# Designing a minibinder against a DUF6916 protein

Picture a phenylalanine on a beta strand, with residues from two helices of a binder gathered around it. It belongs to our target, a DUF6916 domain-containing protein from Xanthomonadales, and its partner is a helical minibinder of 79 residues. All the structures and binding outcomes here come from computation, not experiment.

The target sequence: MNIAIHEISADTFANLGDGTIDIARADGSRLSLRLHGVSPLGAHGPRPVPPFSAILIAPDGTQLAQGVYALEHPTLGQLELFLVPIAPKDGQPAYEIVFN

The starting binder: MDPEDLLSEDQRRKLKGAFEAIKRIRNSGNEFLINQVIDAMVRALSSIEDDEIVEEIVKRNGLTEKELEKFWRFWRAER

The predicted pose of the binder on its target:
């Protein structure tokens, strides 16, 4: 099942089952990230859906460079999204995806 | 001085990553992803107060005319 990217909202992310989202790495390995939370980013952006950011946390020792990653979830399907490393959350590596 | 010296190591790394990413995806047709990457450039440069310094950094990193127009549109929206 693939949701159109223009339809993805903060509520979409709030309803991602147990909040686990997988990415495929260049070496063929997979990494499971967990949704930490979502935050609104103001009233309007380029999409008709209000902009928001999603914060994902990764297993200890994870070091992902900022970049484009293929994210997979049964609800989302496969999406190419730009992940930005941010300060750790609760001592865990953390990444932000901005849905502007 | 080099205008990028006004950025922290973390900011320079993020900026470099965004400029590399846009080159790989600019012909993908994925406008949402393109907007994410340009927004990341704006955020990485957001601590710089002088728009002329920002322009100097951005101009030398190989953005197309359309990408520059979008960058400045997003930049002005953040101000």
């Amino acid at each position: 099942m693939n949701i159109a990217i223009h339809e993805i909202s903060a509520d979409t992310f709030a309803n991602l089952g147990d909040g686990t989202i997988d990415i495929a790495r260049a070496d063929g390995s997979r990494l499971s990230l967990r949704l930490h939370g979502v935050s609104p980013l103001g009233a309007h952006g380029p999409r008709p859906v209000p902009p928001f950011s999603a914060i994902l946390i990764a297993p200890d020792g994870t070091q992902l460079a900022q970049g484009v990653y293929a994210l997979e979830h049964p609800t989302l399907g496969q999406l190419e999204l730009f992940l930005v490393p941010i300060a750790p959350k609760d001592g865990q590596p953390a990444y932000e995806i901005v849905f502007n | 001085m080099d205008p990028e010296d006004l950025l922290s190591e973390d900011q320079r790394r993020k900026l470099k990553g965004a400029f590399e990413a846009i080159k790989r995806i600019r012909n993908s047709g994925n406008e949402f992803l393109i907007n994410q990457v340009i927004d990341a450039m704006v955020r990485a440069l957001s601590s710089i107060e002088d728009d002329e310094i920002v322009e100097e950094i951005v101009k030398r990193n190989g953005l197309t005319e359309k990408e520059l127009e979008k960058f400045w549109r997003f930049w002005r929206a953040e101000r």

That phenylalanine is the target's Phe82, and the binder's Ala21, Leu33, Gln36, Val37 and Ala40 surround it. The binder's second helix supplies most of the interface, running past this strand and toward the target's last residue, Asn100. The first helix reaches the target's Gln66, and the fourth touches its Pro46.

Each trial makes one or more changes to the best design so far, the incumbent, and is compared with it. Changes always refer to the binder.

## D2S

We begin in the binder's opening loop, where Asp2 has no steady contact with the target. With serine there, the design ranks about the same. Ser2 makes no steady contact either, and although the binder's Asp39 now rests against the target's Asn100, that brings no clear gain. We keep the starting design.

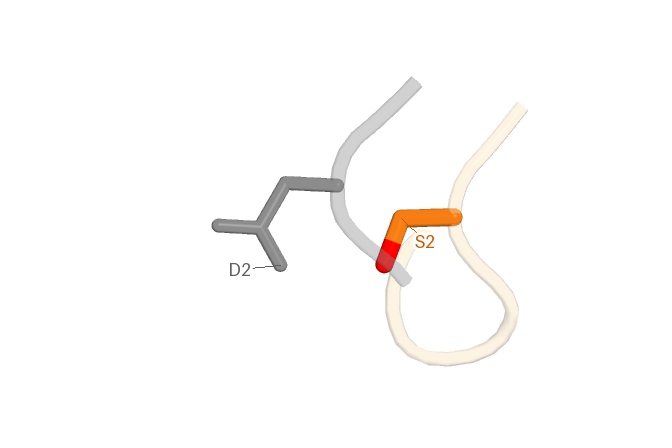
The D2S site, with no target residue near enough to draw; close-ups show old side chains in gray, new ones in orange and target residues in blue. In every panel, a dashed line is a polar contact in that particular model; some don't hold up in repeat predictions, and the text doesn't count them.

## Q36E

Gln36, on the second helix, lies against the target's Phe82 and hydrogen-bonds to the backbone of Phe82 and Val98. Glutamate in its place is predicted to bind far more weakly.

Glu36 gives up those contacts for the target's Asn100, and the binder's Asn35 loses its backbone hydrogen bond to that residue. Glutamine's amide can both donate and accept hydrogen bonds, whereas charged glutamate only accepts, which probably makes it a poor match for these backbone groups.

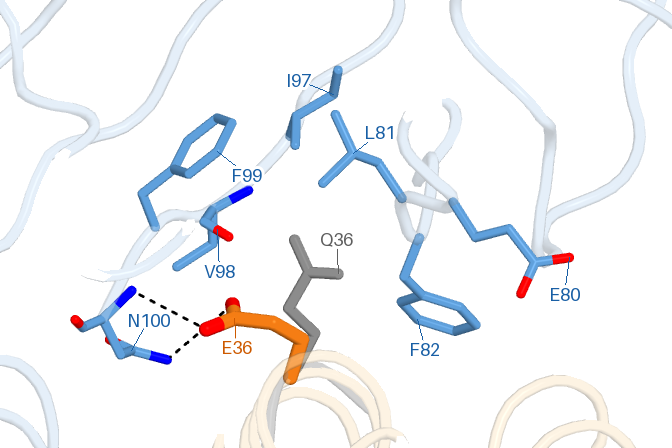
Q36E beside the target's Phe82, Val98 and Asn100.

## K14R/N35D

Lys14, on the first helix, touches the target's Gln66 and Val84 and makes hydrogen bonds involving the backbone at Gln66 and Pro85. Asn35, on the second, has its backbone hydrogen bond with Asn100. Changing both is expected to hurt.

Arg14 holds on to Gln66 but loses Val84 and Pro85, while Asp35 only grazes Asn100. Either loss could be responsible.

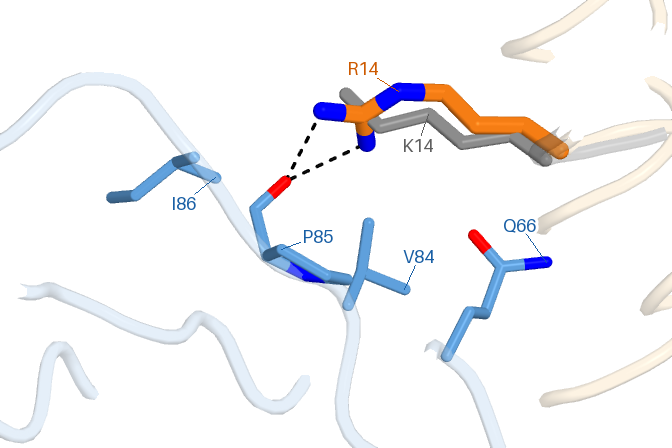
K14R with the target's Gln66, Val84 and Pro85.

## F32Y

Phe32, on the second helix, nestles among the target's Ile5, Arg47, Leu81 and Phe99. Now we add a hydroxyl to its ring, and the design ranks far worse.

Tyr32 keeps Ile5 and Arg47 and picks up His6, but leaves Leu81 and Phe99. The binder's Asp39 gains a hydrogen bond, while Lys14 and Asn35 each lose one. This largely hydrophobic pocket seems unable to take a polar tip without displacing the ring.

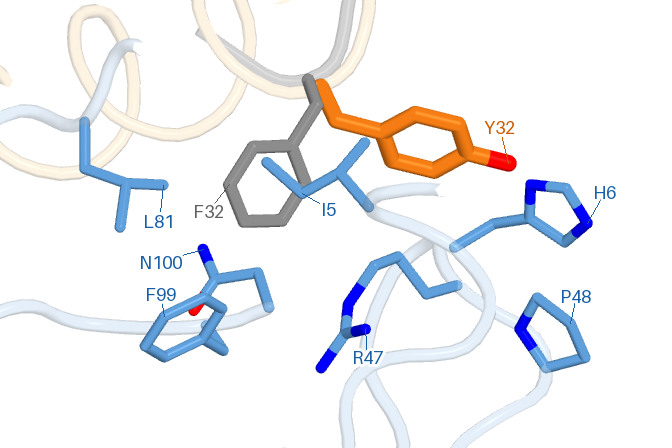
F32Y among the target's Ile5, His6, Arg47, Leu81 and Phe99.

## Q36F

Back to Gln36 and its bonds to the target's Phe82 and Val98, this time with phenylalanine as the replacement. Predicted binding is far weaker. The complex is too uncertain for us to read contacts from it, but a bulky ring with no hydrogen-bonding groups plausibly cannot do the amide's job.

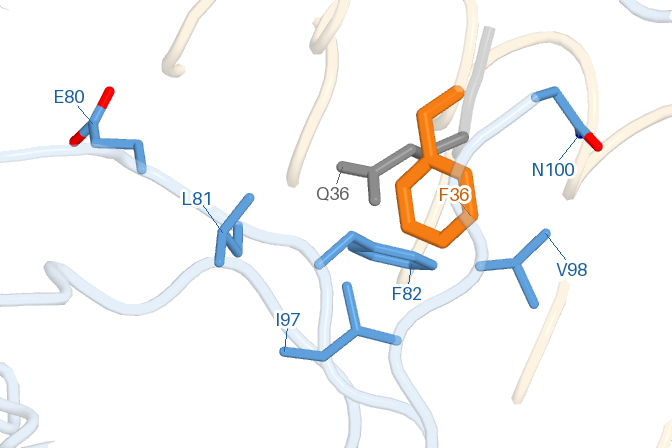
Q36F near the target's Leu81, Phe82 and Val98.

## V37I/L68I

Val37, on the second helix, leans on the target's Phe82, while the binder's Leu68, on the fourth, has no lasting target contact. Both become isoleucine, and the ranking hardly moves.

Ile37 still meets Phe82, and Ile68 remains out of contact. There appears to be room for an extra carbon at 37, with no evident reward. The starting design is still the incumbent.

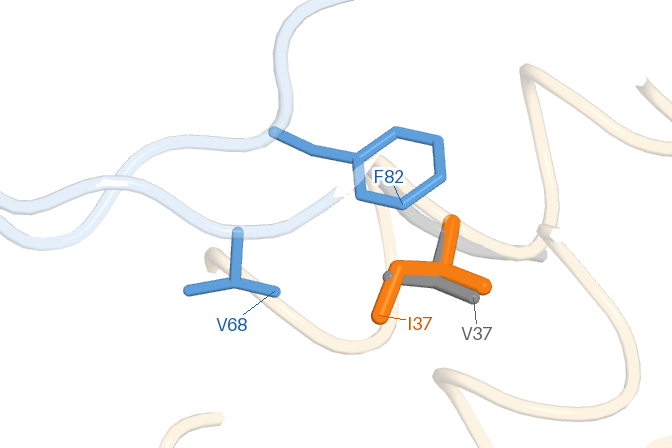
V37I next to the target's Val68 and Phe82.

## Q36L/V37P

Here two neighbors change together. Both touch the target's Phe82, and Gln36 also bonds to the target's backbone. The pair is expected to hurt badly.

No reliable binding arrangement emerges. Leucine cannot make the amide's hydrogen bonds, and proline tends to disrupt a helix, so either could be enough.

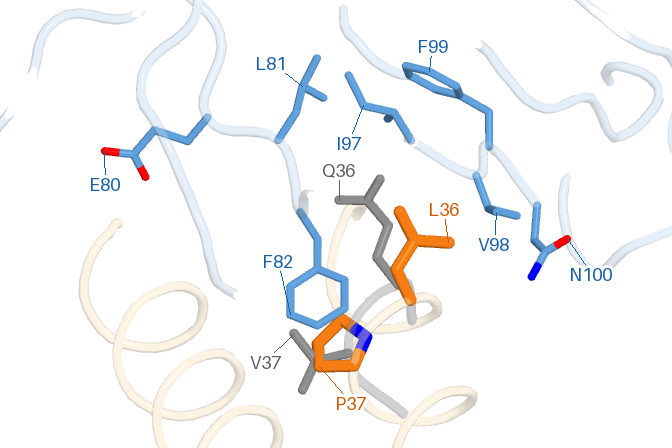
Q36L/V37P facing the target's Leu81, Phe82 and Val98.

## G17R/R73E

Gly17, on the first helix, just brushes the target's Gln66. Arg73, on the fourth, makes no steady contact with the target. With arginine at 17 and glutamate at 73, the design is predicted to bind more tightly and becomes the incumbent.

Arg17 lies against the target's Ala65 and Gln66, while Glu73 stays off the interface. Elsewhere, the binder's Asp39 settles against Asn100 and Asn35 loses its bond there. A long side chain may fill space that glycine left empty, and may also steady the helix, but we cannot divide the credit between the two changes.

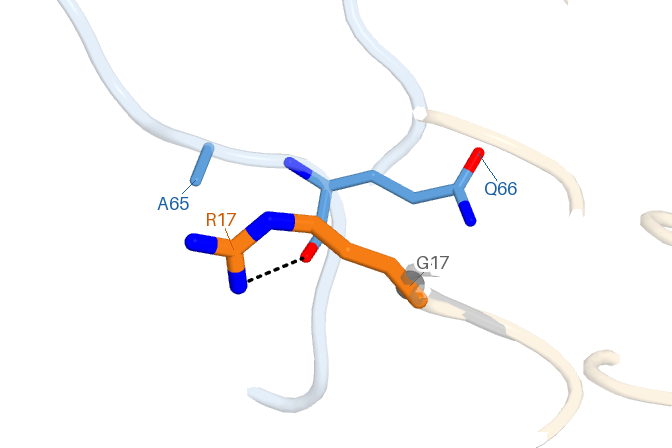
G17R alongside the target's Ala65 and Gln66.

## D39H

In this new incumbent, Asp39 on the second helix touches only the target's Asn100. Histidine there ranks better, so we carry it forward along with Arg17 and Glu73.

His39 covers both Val98 and Asn100. The binder's Asn35 regains its backbone hydrogen bond, and its Arg43 forms a salt bridge with the target's Glu96. The flat ring probably suits Val98 better than a short carboxylate does, and shedding a negative charge near the target's C-terminus may help too.

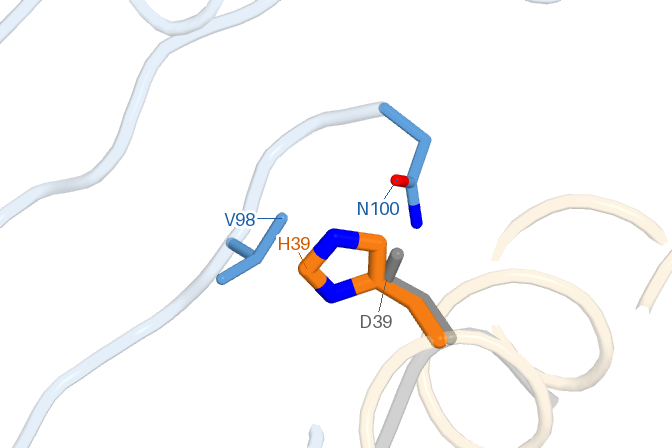
D39H with the target's Val98 and Asn100.

## F32Q/Q36Y

Phe32 occupies the pocket by the target's Ile5 and Phe99. Gln36, still bonded to the target's backbone, now touches Leu81 as well as Phe82. Put an amide at 32 and an aromatic ring at 36, and the design ranks far worse.

The prediction cannot place this binder with confidence. Both side chains are likely mismatched to their surroundings, though their effects cannot be separated.

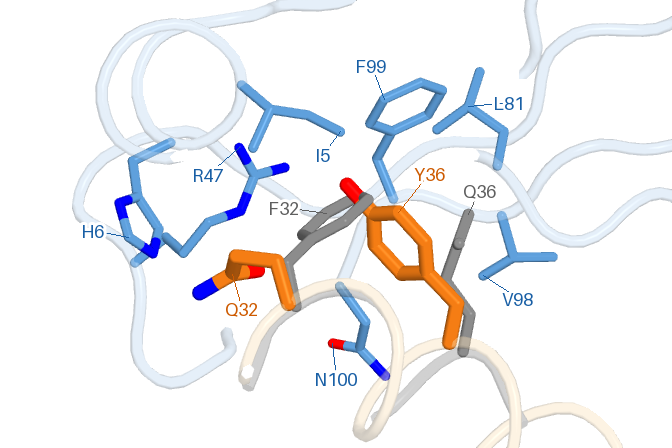
F32Q/Q36Y amid the target's Ile5, Arg47, Leu81, Val98 and Phe99.

## Q36I

What about isoleucine in place of Gln36, with its contacts to the target's Leu81, Phe82 and Val98? This design is predicted to bind much more weakly.

Ile36 touches Phe82, Val98, Phe99 and Asn100, but both backbone bonds are gone. The binder's Lys14 also loses its packing against Pro85, Phe32 leaves Leu81, and Asn35 loses its bond. Hydrophobic contact apparently does not make up for leaving the target's backbone groups without a partner.

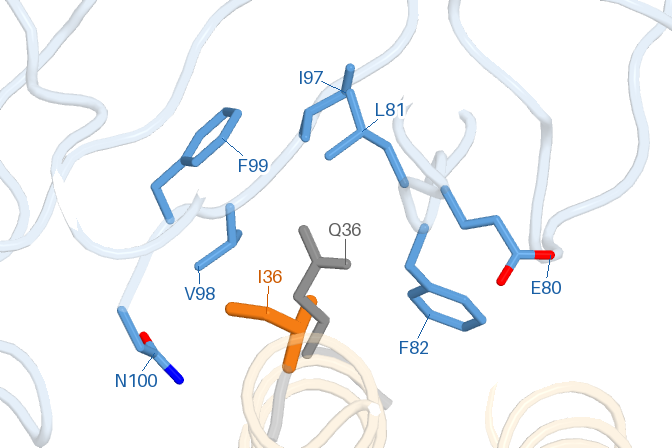
Q36I against the target's Phe82, Val98, Phe99 and Asn100.

## F32S/F74Y

Two binder phenylalanines change: Phe32 in its pocket, and Phe74 on the fourth helix, which touches the target's Pro46 and Asn100. The result ranks far below the incumbent.

Ser32 reaches only Ile5, and Tyr74 only Asn100. The binder's Gln36 stops packing against Phe82, and Asn35 loses its bond. An emptied pocket is the likeliest cause, although the tyrosine may contribute.

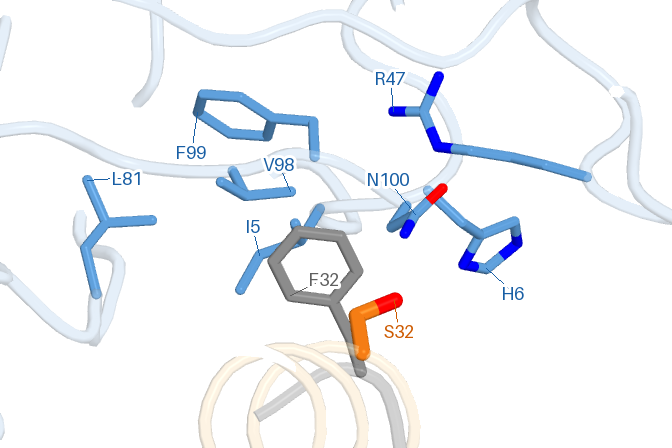
F32S with the target's Ile5, Arg47, Leu81 and Phe99.

## K14L/N35L

Lys14 spans the target's Gln66, Val84 and Pro85, and Asn35 has its backbone bond with Asn100. Leucine at both positions is expected to hurt a great deal.

Leu35 keeps that bond and adds contact with Pro46. Leu14 retains Gln66 and still touches Pro85, but loses Val84 and the hydrogen bond to Pro85, just as arginine did. Lysine's particular reach and amino tip may matter, but position 35 changes in both trials, so the case is unproven.

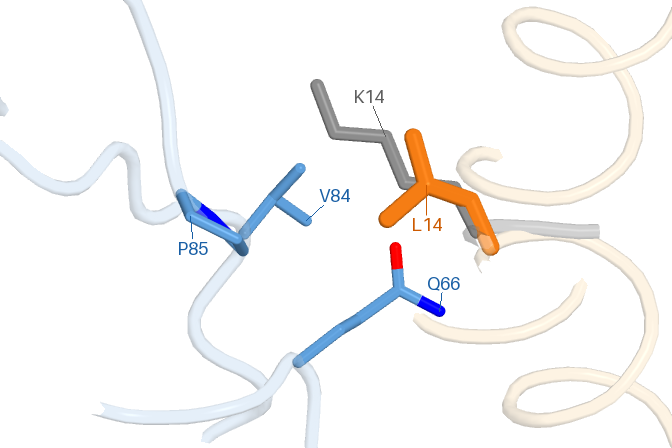
K14L beside the target's Gln66, Val84 and Pro85.

## Q36W

Next, tryptophan replaces Gln36, the partner of the target's backbone at Phe82 and Val98. The ranking is far worse.

Trp36 makes neither bond and spreads over Ile5, Leu81, Val98 and Phe99. The binder's Phe32 loses Leu81 and Phe99 and shifts toward His6, while His39 gains a bond to Asn100 and Asn35 loses one. Besides failing to replace the amide, the large ring seems to crowd Phe32 out of its pocket.

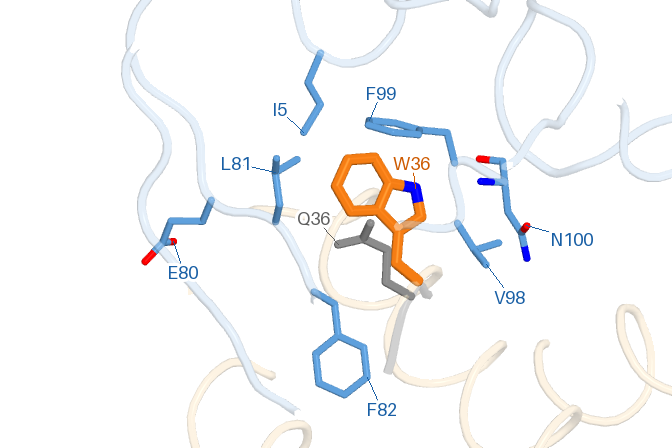
Q36W among the target's Ile5, Leu81, Val98 and Phe99.

## H39Q

His39 rests on the target's Val98 and Asn100. With glutamine instead, the binder is predicted to bind more weakly.

Gln39 scarcely reaches either residue. Since glutamine is neutral, this suggests that histidine offers more than the removal of aspartate's charge: the ring's packing probably counts.

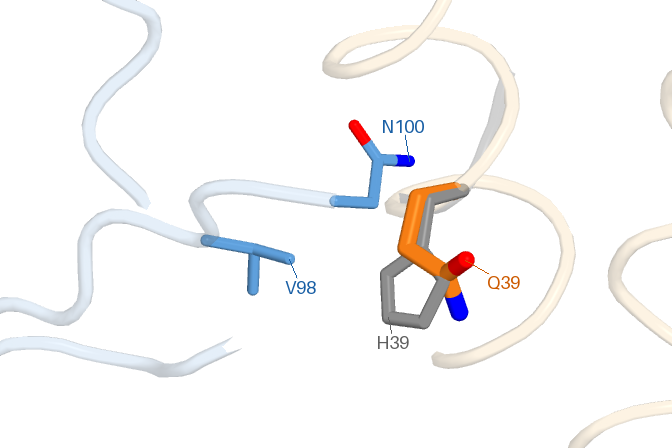
H39Q near the target's Val98 and Asn100.

## A21L/N35Y

Ala21, on the first helix, only skims the target's Phe82 in the incumbent, and Asn35 bonds to Asn100 through the backbone. Enlarging both gives a design that ranks worse.

Leu21 now presses on Phe82. Tyr35 keeps the bond and packs against Pro46 and Asn100, and His39 gains a hydrogen bond to Asn100. However, the binder's Arg17 loses Ala65 and Gln66, and its Leu33 loses Glu80. The added bulk may push other parts of the interface apart, though we cannot say which change does it.

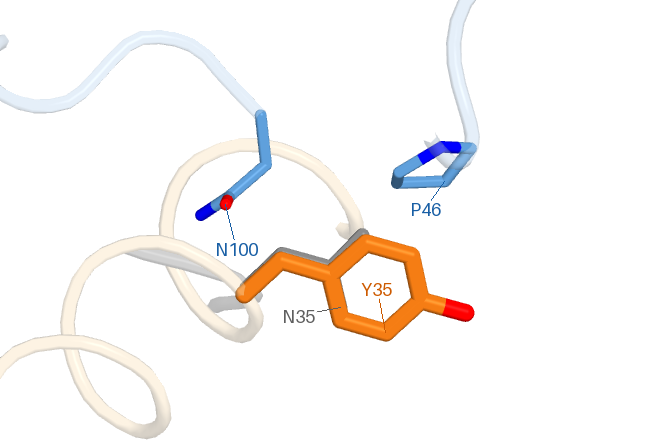
N35Y with the target's Pro46 and Asn100.

## What this target wants from a binder

The best design carries G17R/R73E/D39H. It ranks far better than the start, and its interface is predicted with confidence.

Its sequence: MDPEDLLSEDQRRKLKRAFEAIKRIRNSGNEFLINQVIHAMVRALSSIEDDEIVEEIVKRNGLTEKELEKFWEFWRAER

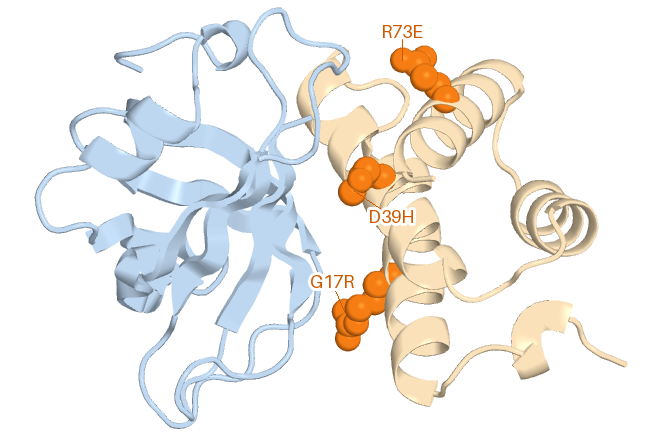
The final complex, with the target in pale blue, the binder in pale orange and the side chains that differ from the start as orange spheres.

Above all, the predictions favor two residues on the binder's second helix. Position 36 calls for glutamine, whose amide bonds to the target's backbone at Phe82 and Val98. Position 32 calls for phenylalanine, a nonpolar ring that fits among Ile5, Arg47, Leu81 and Phe99. Every design that replaces either ranks far worse.

Around them, the binder's Leu33, Val37 and Ala40 give the target's Phe82 a hydrophobic cover, and isoleucine appears tolerated at 37. At 39, histidine is preferred to aspartate or glutamine, and it comes with a salt bridge from the binder's Arg43 to the target's Glu96. The support for the binder's Lys14, Arg17, Asn35, Glu73 and Phe74 is less direct, since each is tested only in a pair.

The predictions argue against an acidic, aliphatic or aromatic side chain at 36, a polar one at 32, and adding bulk at 21 and 35 together. On this surface, new contacts are not expected to help if they cost the binder its backbone hydrogen bonds at 36 or its fit in the pocket at 32.